# Designing a nanobody against a carrier domain-containing protein

The target, from a carrier domain-containing protein of Gammaproteobacteria: MTQLNAILVANKIKEIISERLDLDIPISGINETAGLASEVGVDSIGFIELKFQCEEEFKIQIDEEEFVPEHFFSVHTLSSFIIEKSGALQQ

The starting nanobody, numbered sequentially along its chain: EVQLQASGGGLVQAGGSLRLSCAASRSVSSFFEIGWYRQAPGKQRELVASIFSDGDTLYPDSVKGRFAISRDNAENTVYLQMNSLKPEDTAVYYCNTLTRSFENFWGQGTQVTVSS

Computed backbone of the complex, before any changes:
Amino acid sequence: MTQLNAILVANKIKEIISERLDLDIPISGINETAGLASEVGVDSIGFIELKFQCEEEFKIQIDEEEFVPEHFFSVHTLSSFIIEKSGALQQ
Amino acid sequence: EVQLQASGGGLVQAGGSLRLSCAASRSVSSFFEIGWYRQAPGKQRELVASIFSDGDTLYPDSVKGRFAISRDNAENTVYLQMNSLKPEDTAVYYCNTLTRSFENFWGQGTQVTVSS
Repeated sequence: MTQLNAILVANKIKEIISERLDLDIPISGINETAGLASEVGVDSIGFIELKFQCEEEFKIQIDEEEFVPEHFFSVHTLSSFIIEKSGALQQ
Repeated sequence: EVQLQASGGGLVQAGGSLRLSCAASRSVSSFFEIGWYRQAPGKQRELVASIFSDGDTLYPDSVKGRFAISRDNAENTVYLQMNSLKPEDTAVYYCNTLTRSFENFWGQGTQVTVSS
């Protein structure tokens, strides 16, 4: 069985941002702790798309109360949230 | 919409101090994050300081111990106190906020010039 880990989740999030949000930024240009809005350039529509892409990719549902900047501030915070969400579903 | 007004820049000798102000058109307590960024000619814009809604702060190593960000909710203003200034701190400084609705707003820049 394959376990989710922070490295794999973070890399997949960077791939989504680089390839699926219509941003002109390579994966190597995305610092894991950088602010997605202020430094990477994700706008309000991009955050909605990022949410949907993460739900599809990681087979989770992100509730309205979970779609908050505390989770979506950076690749690091988002990957941590996804891992916690996935672990809760396996209980 | 959020309007941010940065001020307080100027010319200062190395070793000196300046305090930048970022006045907001909405209560600063309602923002998730407010940050100061700077951009020198030919360089990428970089984070200088952030303050989060819970009061936590974040500084890069290049300014840690010299710069302090603070928030005054009564004045609707965020400050950047810059001490022990170096010529390398010369840049245009911007404030930026992230709202809880994922809206990102930039203020106009204020020039800081540190002479040796």

All structures and effects here come from computational predictions assessed at the binding interface, not from measurements.

## Round 1: Leu58Ala

Would Leu58Ala in the binder help or hurt its interaction with the target?

Prediction: Help. Neither leucine nor the smaller alanine makes a steady target contact from this CDR2 position, so contacts do not explain the gain. This variant becomes the baseline, the design to beat.

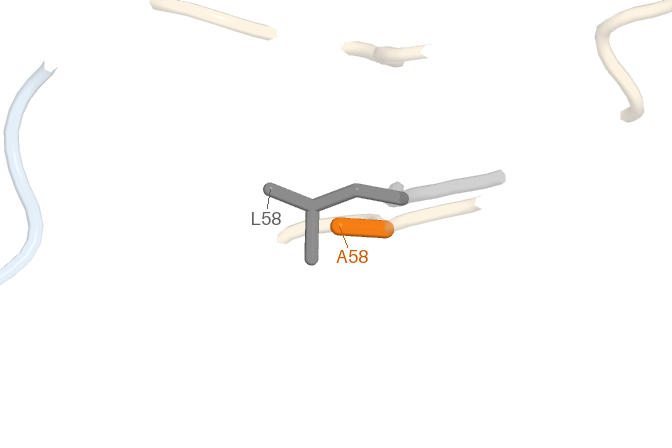
Leu58Ala, with the old side chain gray, the new one orange and no target residue (blue in other close-ups) near enough to draw. Dashes in these pictures mark polar contacts in a single prediction; only those that persist from model to model count as bonds in the text.

## Round 2: Phe31Leu/Phe32Tyr

Is Phe31Leu/Phe32Tyr, in CDR1, predicted to strengthen or weaken binding?

Prediction: Strengthen it. Binder position 31 has no steady target contact before or after. Tyr32 keeps an aromatic ring against target Pro69, Glu70 and Phe73, just as phenylalanine did. This round cannot separate the two replacements, and both join the baseline.

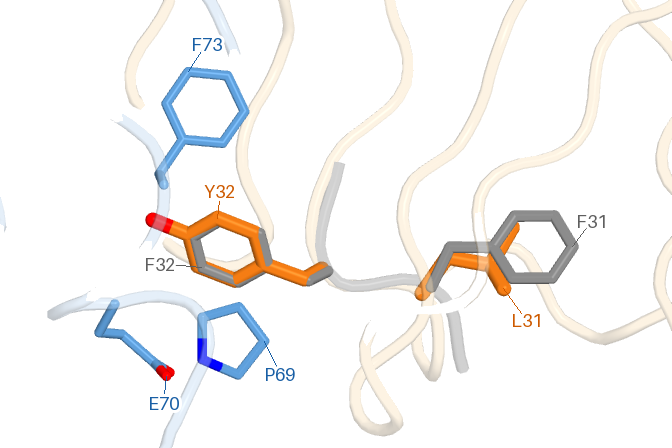
Phe31Leu/Phe32Tyr beside target Pro69, Glu70 and Phe73.

## Round 3: Glu33Arg/Arg100His

Which label fits Glu33Arg/Arg100His: beneficial, detrimental or neutral?

Prediction: Strongly detrimental. In CDR3, Arg100 forms a salt bridge with target Glu70, whereas the shorter, mostly uncharged histidine only grazes target Pro69. In CDR1, Arg33 keeps glutamate's contact with target Phe73 and adds a hydrogen bond to target Ser38, which binder Asn104 now also touches. The lost bridge or the reversed charge at 33 could be responsible.

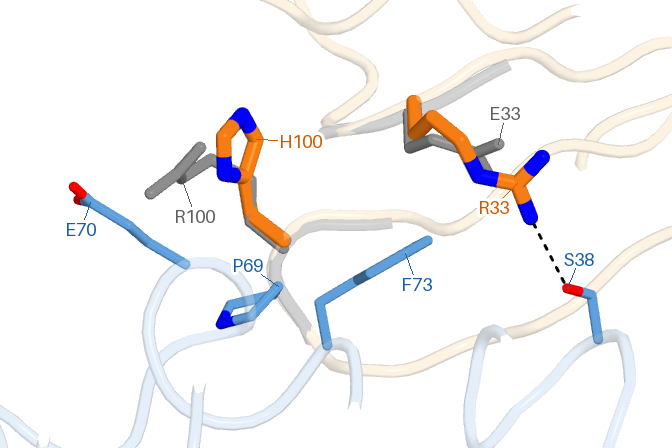
Glu33Arg/Arg100His with target Ser38, Pro69, Glu70 and Phe73.

## Round 4: Phe102Tyr/Asn104Ser

True or false: the CDR3 variant Phe102Tyr/Asn104Ser binds less tightly than the baseline.

Prediction: True, by a wide margin, and no reliable binding arrangement emerges. In the baseline, Phe102 nestles among target Phe47, Phe67, Val68, Pro69 and Phe72, its backbone hydrogen-bonded to target Ser44, while Asn104 rests on target Ala37. A hydroxyl may suit that greasy pocket poorly, though shortening residue 104 could also matter.

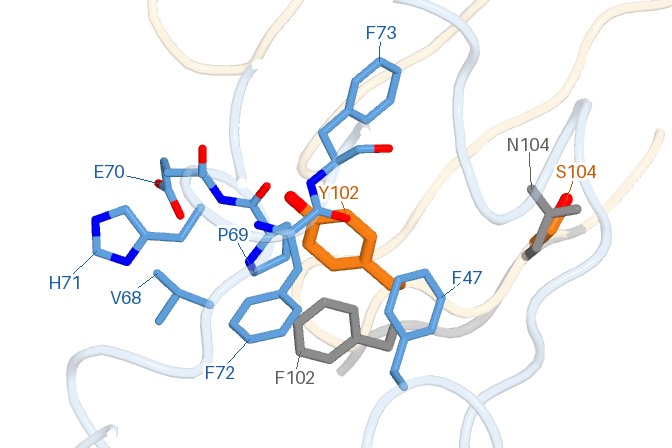
Phe102Tyr/Asn104Ser laid onto the baseline pose, near target Phe47, Val68, Pro69, Phe72 and their neighbors.

## Round 5: Leu98Ile

Suppose CDR3 carried Leu98Ile. Would the nanobody become a poorer binder?

Prediction: Yes, a much poorer one. Leu98 lies against target Phe73, but isoleucine only brushes target Ala37, and binder Phe102 loses its backbone hydrogen bond to target Ser44. Isoleucine is equally large but branches closer to the backbone, so shape appears to matter here.

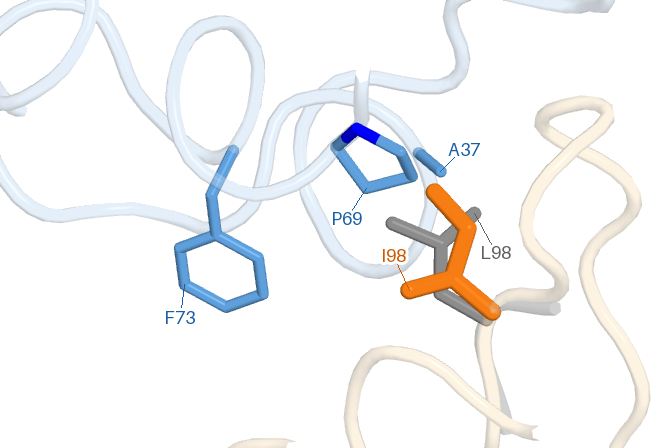
Leu98Ile with target Ala37, Pro69 and Phe73.

## Round 6: Tyr32Arg/Phe102Leu

Would Tyr32Arg/Phe102Leu help or hurt the interaction?

Prediction: Hurt it badly, leaving the binder's placement uncertain. A flexible, charged chain replaces the ring against target Pro69, Glu70 and Phe73, and a smaller side chain replaces the ring in the pocket by target Phe47. Either could spoil the fit.

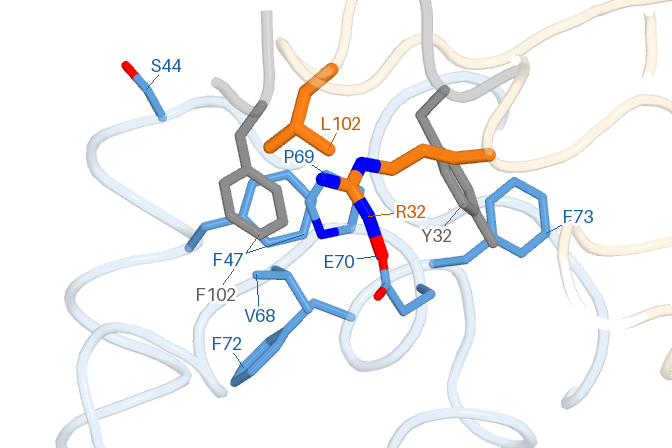
Tyr32Arg/Phe102Leu near target Phe47, Pro69, Glu70, Phe72 and Phe73.

## Round 7: Tyr32Val/Phe52Met

Is Tyr32Val/Phe52Met expected to strengthen or weaken binding?

Prediction: Weaken it greatly, with no dependable model of the complex. Binder Tyr32 and Phe52, in CDR2, both touch target Phe73 in the baseline. Valine and methionine are hydrophobic but lack flat aromatic faces, which may be what this patch needs. Their individual effects are unknown.

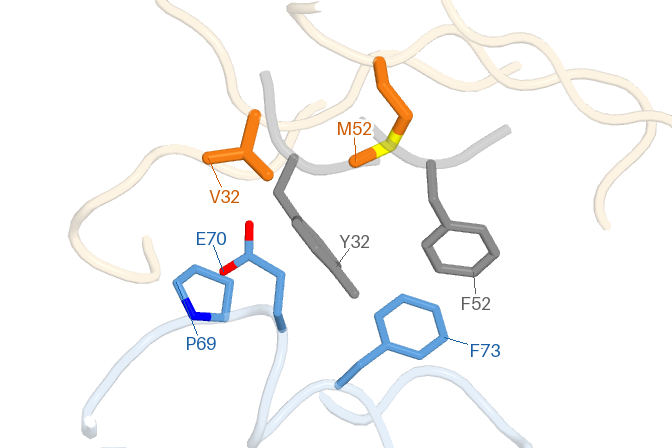
Tyr32Val/Phe52Met beside target Pro69, Glu70 and Phe73.

## Round 8: Glu33Lys

Is Glu33Lys beneficial, detrimental or neutral?

Prediction: Highly detrimental. Lysine still touches target Phe73, but binder Leu98 loses its contact there, and framework Tyr37 no longer packs against target Ser38. Together with round 3, this suggests that a long, positive side chain at 33 unsettles the interface.

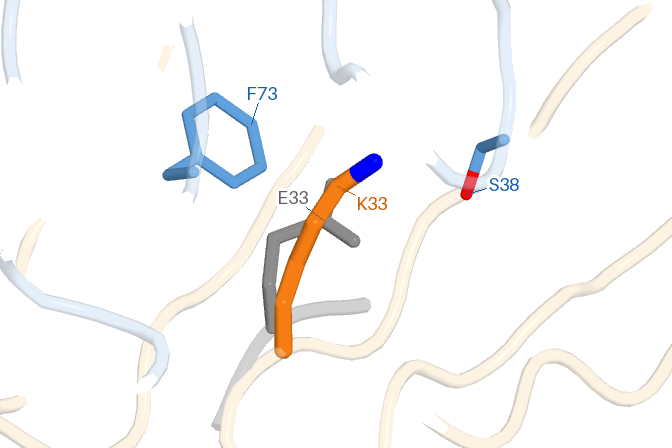
Glu33Lys with target Ser38 and Phe73.

## Round 9: Tyr32Met

True or false: Tyr32Met loosens binding relative to the baseline.

Prediction: True, considerably. Methionine keeps target Pro69 and reaches Val68, but gives up Glu70 and Phe73. Binder Leu98 trades target Phe73 for Ala37 and Pro69, while binder Phe52 picks up target Glu70. The new contacts apparently cannot make up for a weaker hold on Phe73.

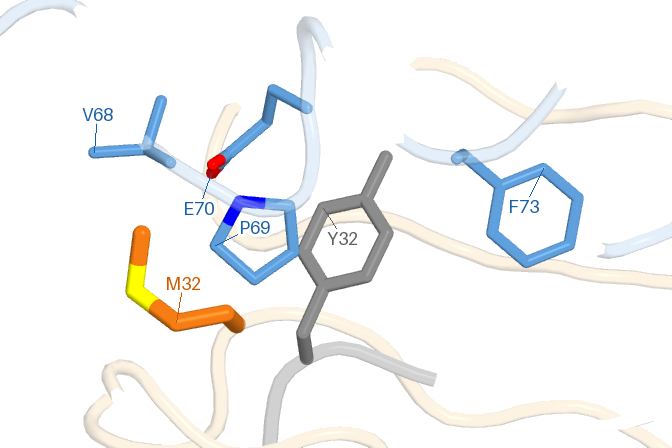
Tyr32Met with target Val68, Pro69, Glu70 and Phe73.

## Round 10: Phe52Trp

With Phe52Trp in place, would the nanobody be a poorer binder?

Prediction: Yes, far poorer. The larger ring extends from target Phe73 to Pro69 and Glu70. Binder Leu98 gains target Pro69, Asn104 gains target Ser38, and the backbone of binder Ser101 hydrogen-bonds to target Ser44. Yet binder Tyr32 and Leu98 both lose target Phe73, suggesting that tryptophan crowds out useful neighbors.

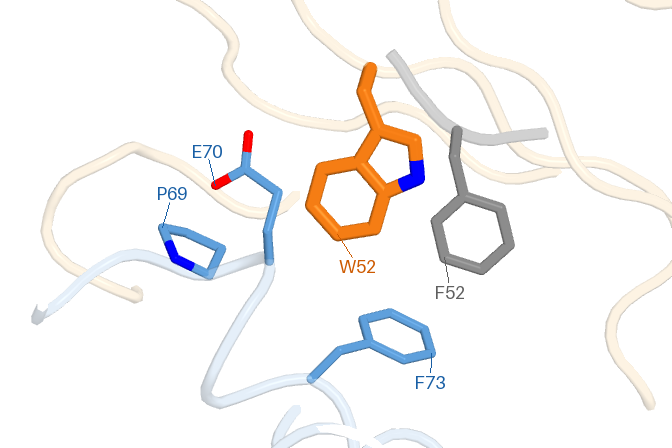
Phe52Trp beside target Pro69, Glu70 and Phe73.

## Round 11: Ile34Val

Would Ile34Val, in CDR1, help or hurt the interaction?

Prediction: Help. Neither residue touches the target steadily. Removing a methyl group might subtly adjust the binder's own packing, but the contacts offer no explanation. Val34 joins the baseline.

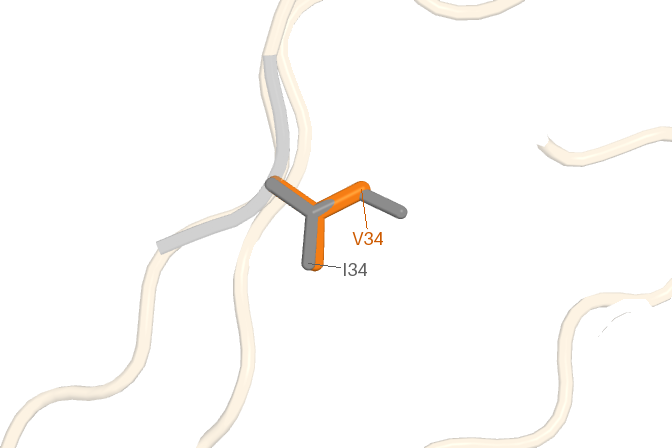
Ile34Val, with no target residue close enough to draw.

## Round 12: Tyr32Phe

Is Tyr32Phe predicted to strengthen or weaken binding?

Prediction: Neither; it stays about the same. Both rings cover target Pro69, Glu70 and Phe73, so the hydroxyl seems dispensable. This hints that Phe31Leu contributed to the gain in round 2, although it is never tested alone. The baseline keeps Tyr32.

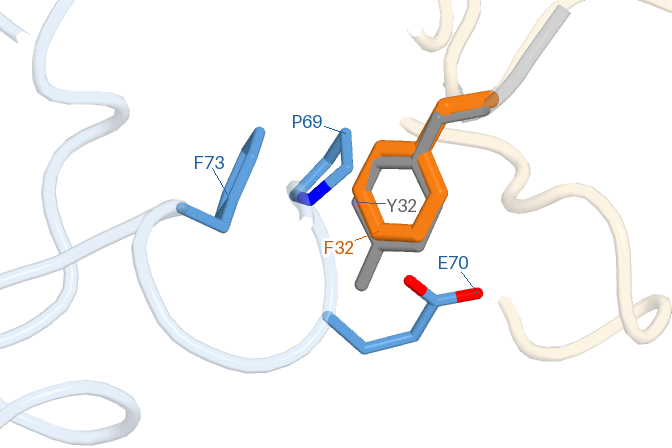
Tyr32Phe beside target Pro69, Glu70 and Phe73.

## Round 13: Tyr32Lys

Which label fits Tyr32Lys: beneficial, detrimental or neutral?

Prediction: Severely detrimental, with no trustworthy bound pose. Lysine could in principle pair with target Glu70, but it removes the ring that also covers target Pro69 and Phe73. Aromatic packing appears more valuable here than a complementary charge.

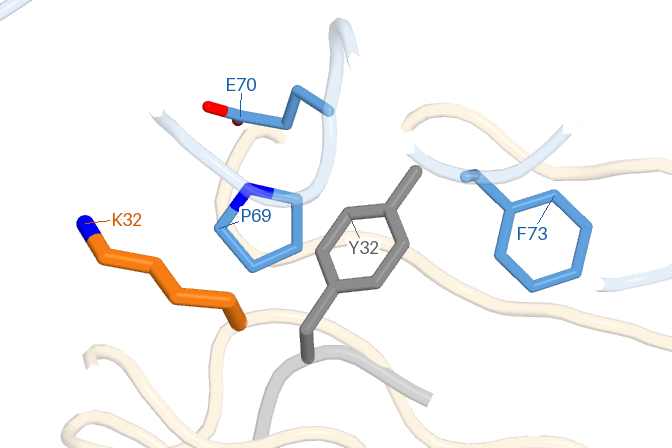
Tyr32Lys near target Pro69, Glu70 and Phe73.

## Round 14: Leu98Asn/Phe102Tyr

True or false: Leu98Asn/Phe102Tyr binds less tightly than the baseline.

Prediction: True, much less tightly, and the binder cannot be placed with confidence. Asparagine puts an amide where leucine meets target Phe73, and tyrosine adds a hydroxyl to the ring that fills the pocket. Burying unpartnered polar groups is costly, which could apply at either position.

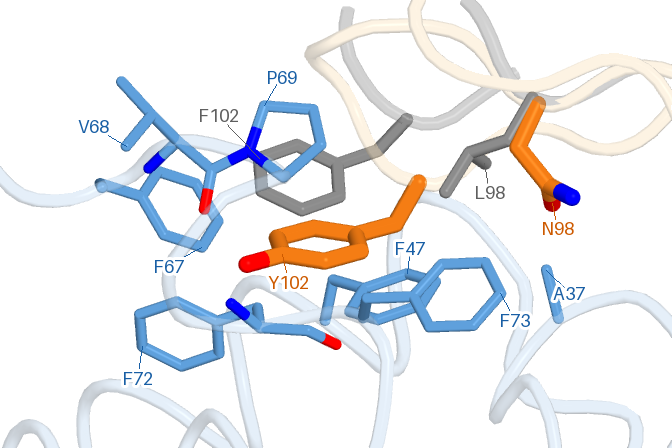
Leu98Asn/Phe102Tyr laid onto the baseline pose, near target Ala37, Phe47, Phe72 and Phe73.

## Round 15: Leu98Ser/Phe102Tyr

Suppose Leu98Ser/Phe102Tyr were present. Would binding be poorer?

Prediction: Yes, far poorer, again without a reliable pose. Small, polar serine is unlikely to reproduce leucine's contact with target Phe73. Every variant with binder Tyr102 fares badly, but each carries a second replacement, so its share of the blame is unclear.

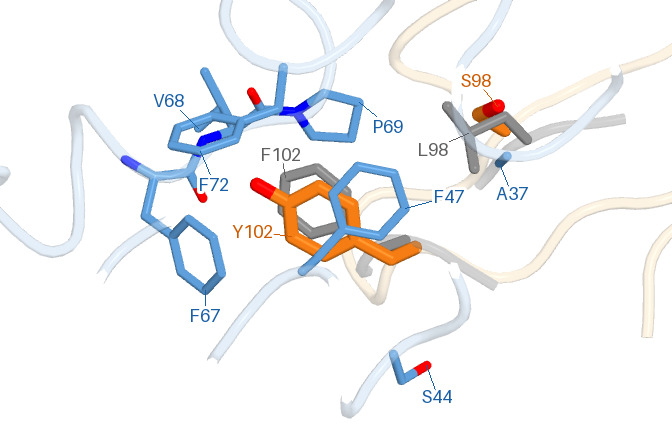
Leu98Ser/Phe102Tyr near target Ala37, Ser44, Phe47, Pro69 and Phe72.

## Round 16: Phe52Leu/Leu98Phe

Would Phe52Leu/Leu98Phe help or hurt the interaction?

Prediction: Hurt it greatly. Phe98 keeps target Phe73 and adds Ala37, Phe47 and Pro69, and binder Arg100 gains target Pro69. Leu52, however, loses Phe73 and makes no steady target contact. Either that gap or the extra bulk at 98 may outweigh the additions.

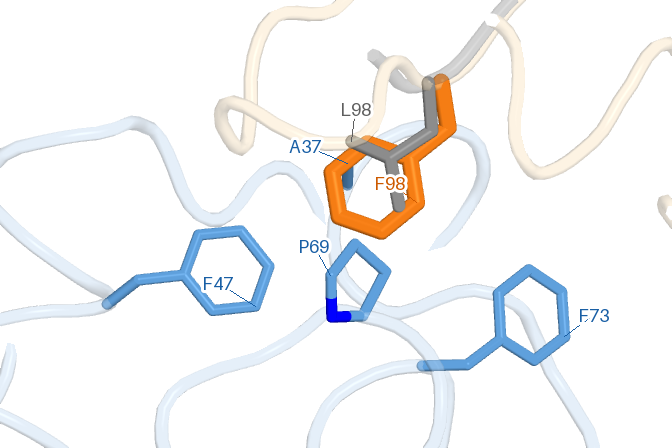
Leu98Phe with target Ala37, Phe47, Pro69 and Phe73.

## The final design

The best design is the baseline from round 11, carrying Phe31Leu/Phe32Tyr/Ile34Val/Leu58Ala. It is predicted to bind far better than the starting nanobody, through a confidently modelled interface with the same contacts.

Its sequence: EVQLQASGGGLVQAGGSLRLSCAASRSVSSLYEVGWYRQAPGKQRELVASIFSDGDTAYPDSVKGRFAISRDNAENTVYLQMNSLKPEDTAVYYCNTLTRSFENFWGQGTQVTVSS

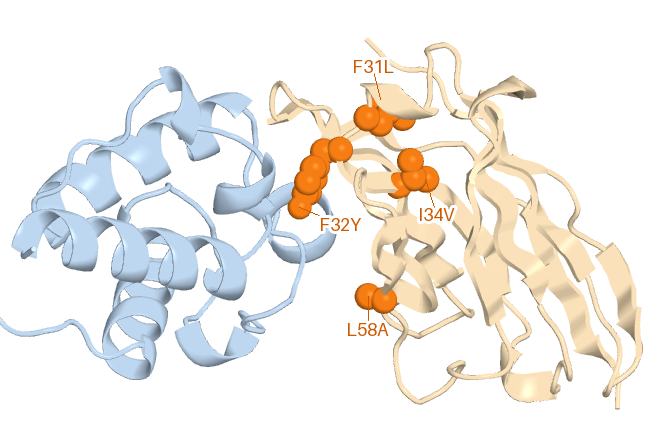
The final complex, with the target pale blue, the binder pale orange and side chains that differ from the start as orange spheres.

## What this target wants

The predictions favor a closely fitted hydrophobic interface. Around target Phe73, they favor tyrosine or phenylalanine at binder position 32, glutamate at 33, phenylalanine at 52 and leucine at 98. Binder Phe102 fills the pocket formed by target Phe47, Phe67, Val68, Pro69 and Phe72, and binder Arg100 pairs with target Glu70. Both look worth keeping, although neither is replaced alone. Binder Asn104 rests on target Ala37, while the untested framework residues Tyr37 and Trp106 meet target Ser38, with Tyr37 also reaching Glu39.

The predicted gains come with smaller side chains at binder positions 31, 34 and 58, which have no steady target contact. The predictions argue against losing the ring at 32, positive charge at 33, extra bulk at 52 and altered branching at 98, and more tentatively against polar groups at 98 or 102. They do not reward new contacts gained at the expense of the packing around target Phe73.